# An antibody Fv against a GNAT family N-acetyltransferase

The binder covers a surface of this GNAT family N-acetyltransferase where a helix, strands and loops bring aromatic and aliphatic side chains close to several charged ones. All structures and binding effects described here are computational predictions, not measurements.

Target sequence: MEWIFKSFDELTNEELYAVLKLRFEVFVIEQECLEIDPDDKDQKCMHLILEDDGKIIGCARILPPNLSYDEPSIGRIVLDKTYRGKGLGREIVQKCIDFIHNIMKIQKIRISGQAYLLDFYKSFGFVVTKGPYFEDKIPHYQMLLS

Starting Fv: VH: QVQLQQSDAELVKPGASVKISCKASGYTDTDYTMHWVKQKPEQGLEWIGYINTEKGKAKYNEKFKGKATLTADKSSSTAYMQLNSLTSEDSAVYFCKMDDPRYWGQGTTLTVSS VL: DIVMTQSQKFMSTSLGNRVSVTCKASQNVFKVLAWFQQKPGQSPKTLIYSASNRVSGVPDRFTGSGSGTDFTLTINNVQSEDLAEYFCQQQATESRTFGGGTKLEIK

Modelled complex:
Amino acid sequence: MEWIFKSFDELTNEELYAVLKLRFEVFVIEQECLEIDPDDKDQKCMHLILEDDGKIIGCARILPPNLSYDEPSIGRIVLDKTYRGKGLGREIVQKCIDFIHNIMKIQKIRISGQAYLLDFYKSFGFVVTKGPYFEDKIPHYQMLLS
Amino acid sequence: QVQLQQSDAELVKPGASVKISCKASGYTDTDYTMHWVKQKPEQGLEWIGYINTEKGKAKYNEKFKGKATLTADKSSSTAYMQLNSLTSEDSAVYFCKMDDPRYWGQGTTLTVSS
Amino acid sequence: DIVMTQSQKFMSTSLGNRVSVTCKASQNVFKVLAWFQQKPGQSPKTLIYSASNRVSGVPDRFTGSGSGTDFTLTINNVQSEDLAEYFCQQQATESRTFGGGTKLEIK
């Protein structure tokens, strides 16, 4: 498996298509989120891509400071259904945290996480700061890693 | 030090309106949700609704639609709840509560008496 | 609306004991449930969010457990300052609902 960090401008057309297809399959089809998934923030993000034998099977995006929050953020975390239950979701989040800490040199990270995943995010050291509030009828907590 | 300070107790006549305030002092974030809760003597707690103080958007418990109106003044960090067409059933303590779980207001006692 | 039931309205205990306050939801609320403490003459205080997560500064003798429809607030080593009413609230829907409350008395 290969872990790849690329800015939006470094993504090939094929990589961008595959990332958007995977997000569509998970958020829109599987989770039935009816909002437009591309939100014009992708262009300003660093993208994490997980490849297995040339196939993109996981992704996430890292949002810079002052895009969604004063702090950098992590979002659009998806994993191919057939690759779940193997700890890869945890690795995706950890690699994004490591990039923010070690490459961007920023300690604090702010996220909006689904309430159903609260214990998962807490295991990285995230602490609830607000919520729950509703996005697309799903309760969310805003959380901060310090 | 963060503090939610509510307006003083009110004694009013049936049919009147009242506006209860909740000022958030010492809180630097302007993008938060203020909830309102009703408590009658010897009774439980009832959620009235919330307002997002940055965007001014409110959501109401169906039971309180038409009874309560939630507003916010971002410049003064103050949320308001107006209660209309008061009856004795509106006599209660009213609390504001921030979506940050640490902060509750001290309560405002409303007495509706003929 | 989701109905939250606290079947025991009153409970009595002695210092140092363990007590459990229960709360039952009429529908699945997953783990999106909070516990509040209200001491006489005071505003409520949040103890627990998301069924089991303590708010910063809440003593670790308070623990929350459960998921789905059945929830428990456990108070270990009950202290005199734990004299209060305890409320659950489901927060899984936009129209939040409280339980009826449980008054804890200390002999």

Numbering runs sequentially along each chain and follows no antibody scheme. Each mutant is compared with its parent, the best design up to that point.

## 1. Heavy-chain Tyr27Gln/Asp99Arg

Tyr27 in CDR-H1 grazes target Lys130. Asp99 in CDR-H3 lies against the same lysine and forms a backbone hydrogen bond with target Gly131. Predicted binding is severely impaired, and the parent stays. The mutant has no reliable pose. Arginine may be repelled by the lysine, although the two mutations cannot be separated.

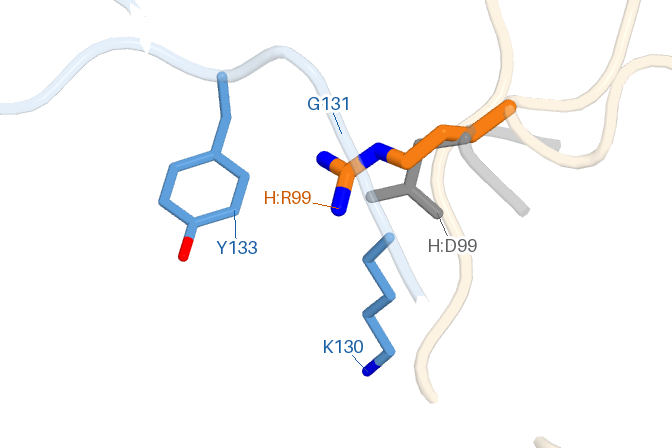
Heavy-chain Asp99Arg near target Lys130, Gly131 and Tyr133, with the old side chain gray, the new one orange and target residues blue. Here and below, any dashes link polar atoms that lie close in one sampled model; only those that persist from model to model count as bonds in the text.

## 2. Light-chain Tyr49Ser/Thr93Phe

Framework Tyr49 rests on target Leu118 and Val128, while Thr93 in CDR-L3 brushes target Phe134. Put simply, this pair is predicted to make the binder stick far less tightly, and it is dropped. No dependable pose emerges. Lost packing at 49 or added bulk at 93 could be responsible.

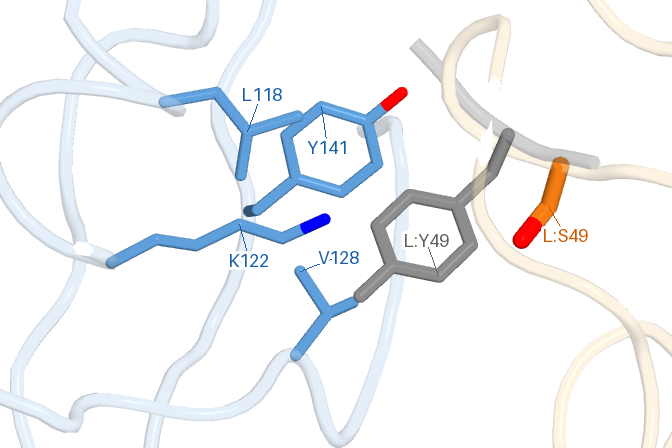
Light-chain Tyr49Ser with target Leu118, Lys122, Val128 and Tyr141.

## 3. Heavy-chain Tyr32Phe/light-chain Phe30Arg

Tyr32 in CDR-H1 skims target Lys130, and Phe30 in CDR-L1 lies on target Tyr116. Mutant versus parent is a tie in predicted binding, so the parent stays. Both new residues keep these contacts, while heavy-chain Tyr27 and Asp100 settle against target Lys130 and Thr129, respectively. Neither the hydroxyl at 32 nor the ring at 30 appears essential.

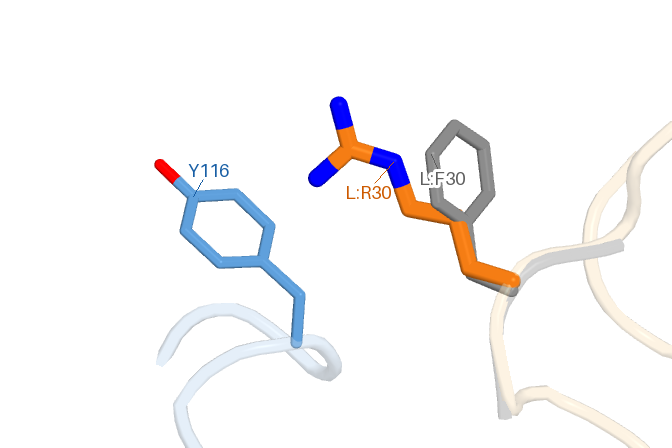
Light-chain Phe30Arg beside target Tyr116.

## 4. Heavy-chain Asp29Asn/Asp31Arg

In CDR-H1, Asp29 forms a salt bridge with target Lys130, and the backbone of Asp31 hydrogen-bonds to that lysine. Modelled binding is impaired, and the pair is discarded. Asn29 only grazes the lysine. Arg31 keeps the backbone bond and adds a hydrogen bond to the backbone of target Ser68, which probably cannot repay the loss of negative charge around Lys130.

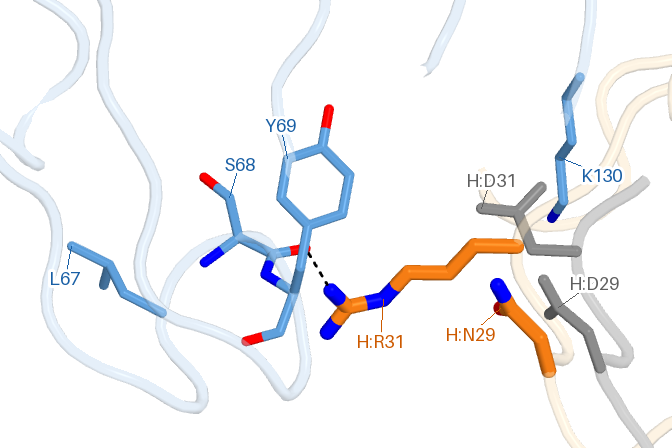
Heavy-chain Asp29Asn/Asp31Arg with target Leu67, Ser68, Tyr69 and Lys130.

## 5. Light-chain Val32Phe

Val32 in CDR-L1 sits against target Ala115. The mutant is expected to hold the target far less tightly, and the parent stays. It cannot be placed with confidence, suggesting that a space suited to valine is too small for a ring.

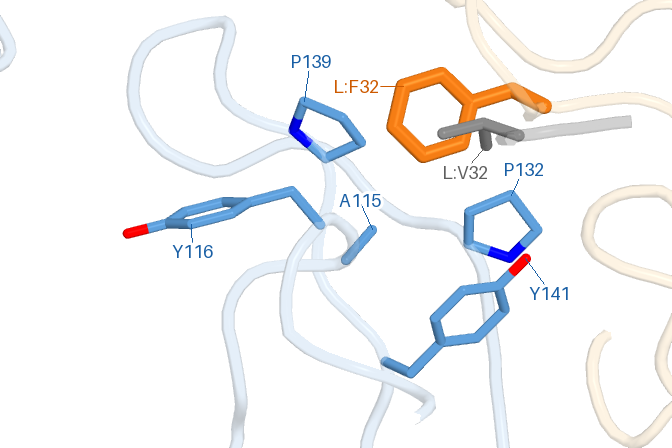
Light-chain Val32Phe among target Ala115, Tyr116, Pro132, Pro139 and Tyr141.

## 6. Light-chain Ala92Tyr/Arg96Leu

In CDR-L3, Ala92 lightly touches target Phe134 and Pro139. Arg96 lies on target Pro132 and hydrogen-bonds to its backbone. The predicted advantage goes to the mutant, which becomes the parent.

Tyr92 now rests on Pro139 and Leu96 on Phe134. Heavy-chain Tyr50 also meets Phe134 and light-chain Glu94 reaches target Lys137, while light-chain Tyr49 leaves target Leu118. Better nonpolar coverage plausibly outweighs the lost hydrogen bond, though neither mutation can take sole credit.

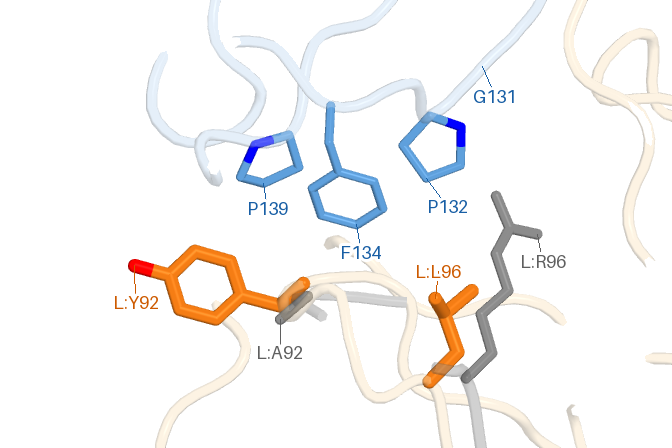
Light-chain Ala92Tyr/Arg96Leu with target Gly131, Pro132, Phe134 and Pro139.

## 7. Light-chain Val32Tyr/Glu94Ile

Val32 now contacts target Ala115, Pro132 and Tyr141, and Glu94 in CDR-L3 lies against target Phe134 and Lys137. Computed binding is greatly impaired, and the pair is dropped. The pose is again uncertain. Crowding at 32 would fit the phenylalanine result, but Glu94Ile may contribute.

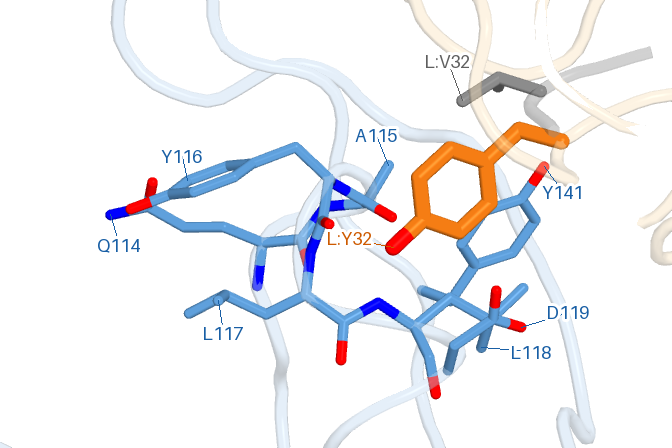
Light-chain Val32Tyr, laid onto the parent's pose, near target Ala115, Tyr116, Leu118 and Tyr141.

## 8. Heavy-chain Tyr50Ile

Tyr50 in CDR-H2 leans on target Phe134. Isoleucine here is predicted to loosen the binder's hold, so tyrosine stays. Ile50 scarcely reaches Phe134, although light-chain Ser50 gains contact with target Leu118. Hydrophobicity alone seems insufficient without the ring's reach and flat face.

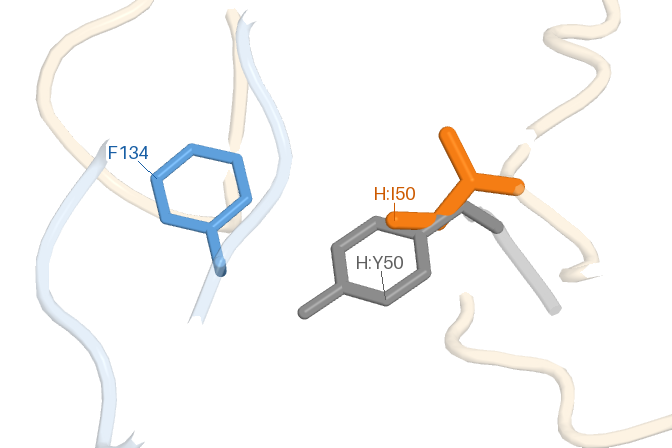
Heavy-chain Tyr50Ile beside target Phe134.

## 9. Light-chain Tyr49Asp/Asn53Ala

Tyr49 rests on target Val128 and hydrogen-bonds to its backbone, while Asn53 in CDR-L2 hydrogen-bonds to target Lys122. Predicted binding comes out about even, and the parent stays. Asp49 only skims target Val128, Gly131 and Tyr141, and Ala53 has no lasting contact. Both hydrogen bonds thus seem dispensable, and losing the ring at 49 may not by itself explain mutant 2.

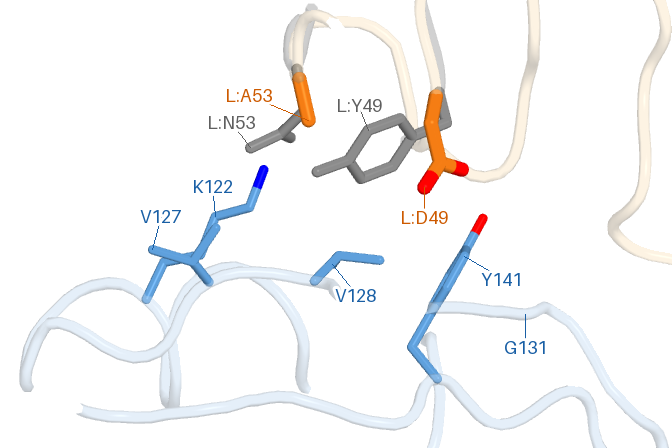
Light-chain Tyr49Asp/Asn53Ala with target Lys122, Val128, Gly131 and Tyr141.

## 10. Heavy-chain Tyr27His/light-chain Ser50Ala

Tyr27 brushes target Lys130, and Ser50 in CDR-L2 sits against target Tyr141. Modelled binding is preserved, and the parent is retained. His27 makes no persistent contact, while Ala50 still meets Tyr141. The tyrosine and the serine hydroxyl apparently contribute little.

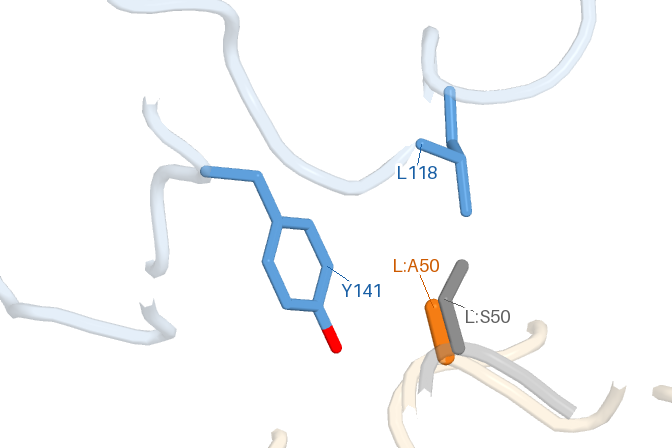
Light-chain Ser50Ala near target Leu118 and Tyr141.

## 11. Light-chain Phe30Glu

Phe30 lies on target Tyr116. With glutamate, the binder is predicted to stick more tightly, and this mutant becomes the parent. Glu30 only grazes Tyr116, and light-chain Val32 takes over from Tyr92 against target Pro139. These contacts do not explain the gain, though the earlier tolerance of arginine also suggests that this position accepts polar side chains.

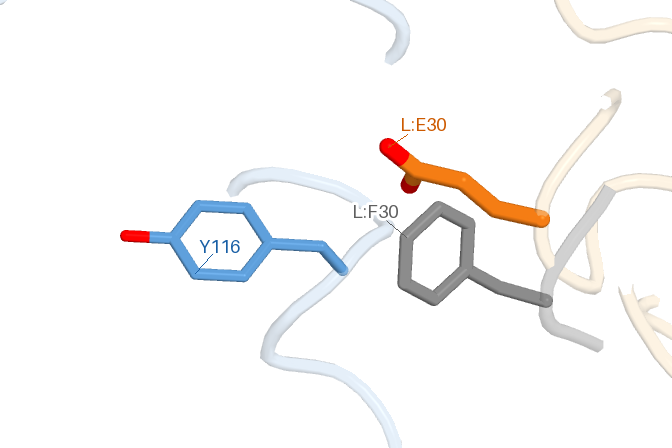
Light-chain Phe30Glu beside target Tyr116.

## 12. Light-chain Tyr49His

Tyr49 rests on target Val128. Neither mutant nor parent has a predicted advantage, so tyrosine stays. His49 keeps the contact, consistent with a position that tolerates several side chains.

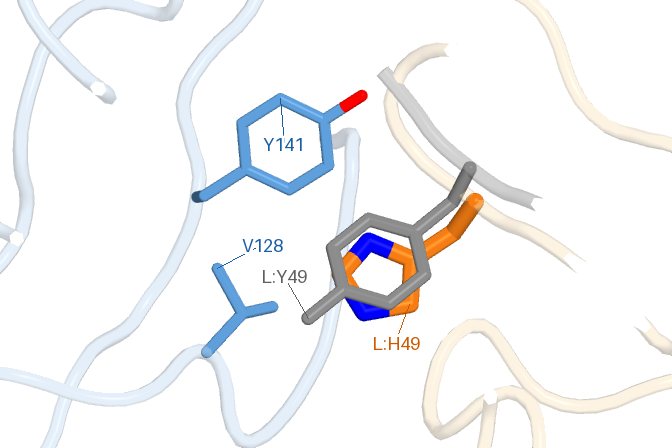
Light-chain Tyr49His with target Val128 and Tyr141.

## 13. Light-chain Glu94Ile

Glu94 lies against target Phe134 and Lys137. Predicted binding is impaired, and glutamate is kept. Ile94 retains Phe134 but loses Lys137. Glutamate probably suits both neighbors, offering methylene groups to the ring and negative charge near the lysine.

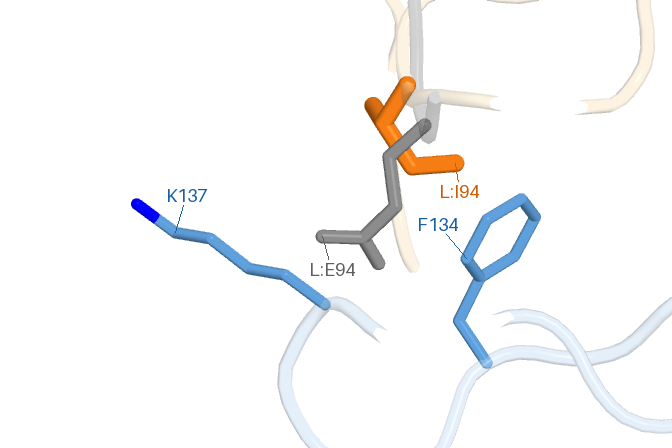
Light-chain Glu94Ile with target Phe134 and Lys137.

## 14. Heavy-chain Pro101Met/light-chain Ser50Phe

Pro101 in CDR-H3 skims target Thr129 and Lys130, and Ser50 touches target Tyr141. The pair is expected to tighten binding and is carried forward.

Met101 reaches Tyr141, and Phe50 spans target Ala115, Leu118 and Tyr141. Light-chain Tyr49 also joins Tyr141, while light-chain Val32 leaves target Pro132. The larger side chains likely bury more of this hydrophobic patch, but their separate shares are unknown.

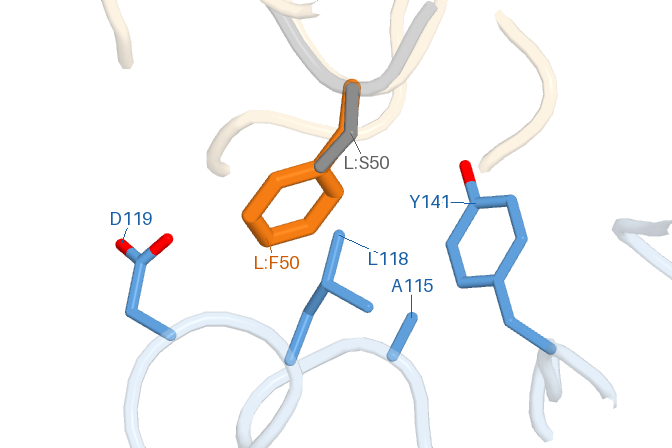
Light-chain Ser50Phe with target Ala115, Leu118, Asp119 and Tyr141.

## What the target wants from a binder

Mutant 14 is the best design overall, carrying heavy-chain Pro101Met and light-chain Phe30Glu/Ser50Phe/Ala92Tyr/Arg96Leu. It is predicted to bind far better than the starting Fv, with a confidently modelled interface.

Final Fv: VH: QVQLQQSDAELVKPGASVKISCKASGYTDTDYTMHWVKQKPEQGLEWIGYINTEKGKAKYNEKFKGKATLTADKSSSTAYMQLNSLTSEDSAVYFCKMDDMRYWGQGTTLTVSS VL: DIVMTQSQKFMSTSLGNRVSVTCKASQNVEKVLAWFQQKPGQSPKTLIYFASNRVSGVPDRFTGSGSGTDFTLTINNVQSEDLAEYFCQQQYTESLTFGGGTKLEIK

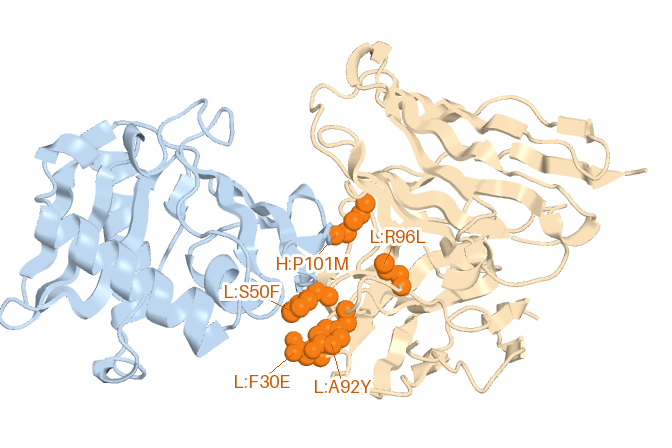
The final complex, with the target pale blue, the binder pale orange and side chains that differ from the start as orange spheres.

The predictions favor acidic partners for two target lysines: heavy-chain Asp29, Asp31 and Asp99 around Lys130, and light-chain Glu94 beside Lys137. Light-chain Lys31 pairs with target Asp119 in both the starting and final designs, but its importance is untested.

They also favor nonpolar cover for two patches. Target Phe134 takes the ring of heavy-chain Tyr50 together with light-chain Leu96, which arrives alongside Tyr92. The patch of target Ala115, Leu118 and Tyr141 takes light-chain Phe50, with heavy-chain Met101 on Tyr141. Light-chain position 30 does best with glutamate among the residues tried, while 49 and 53 appear more forgiving.

The predictions disfavor aromatic rings in place of light-chain Val32, isoleucine at heavy-chain 50 or light-chain 94, and mutation pairs that trade acidic residues for arginine near target Lys130.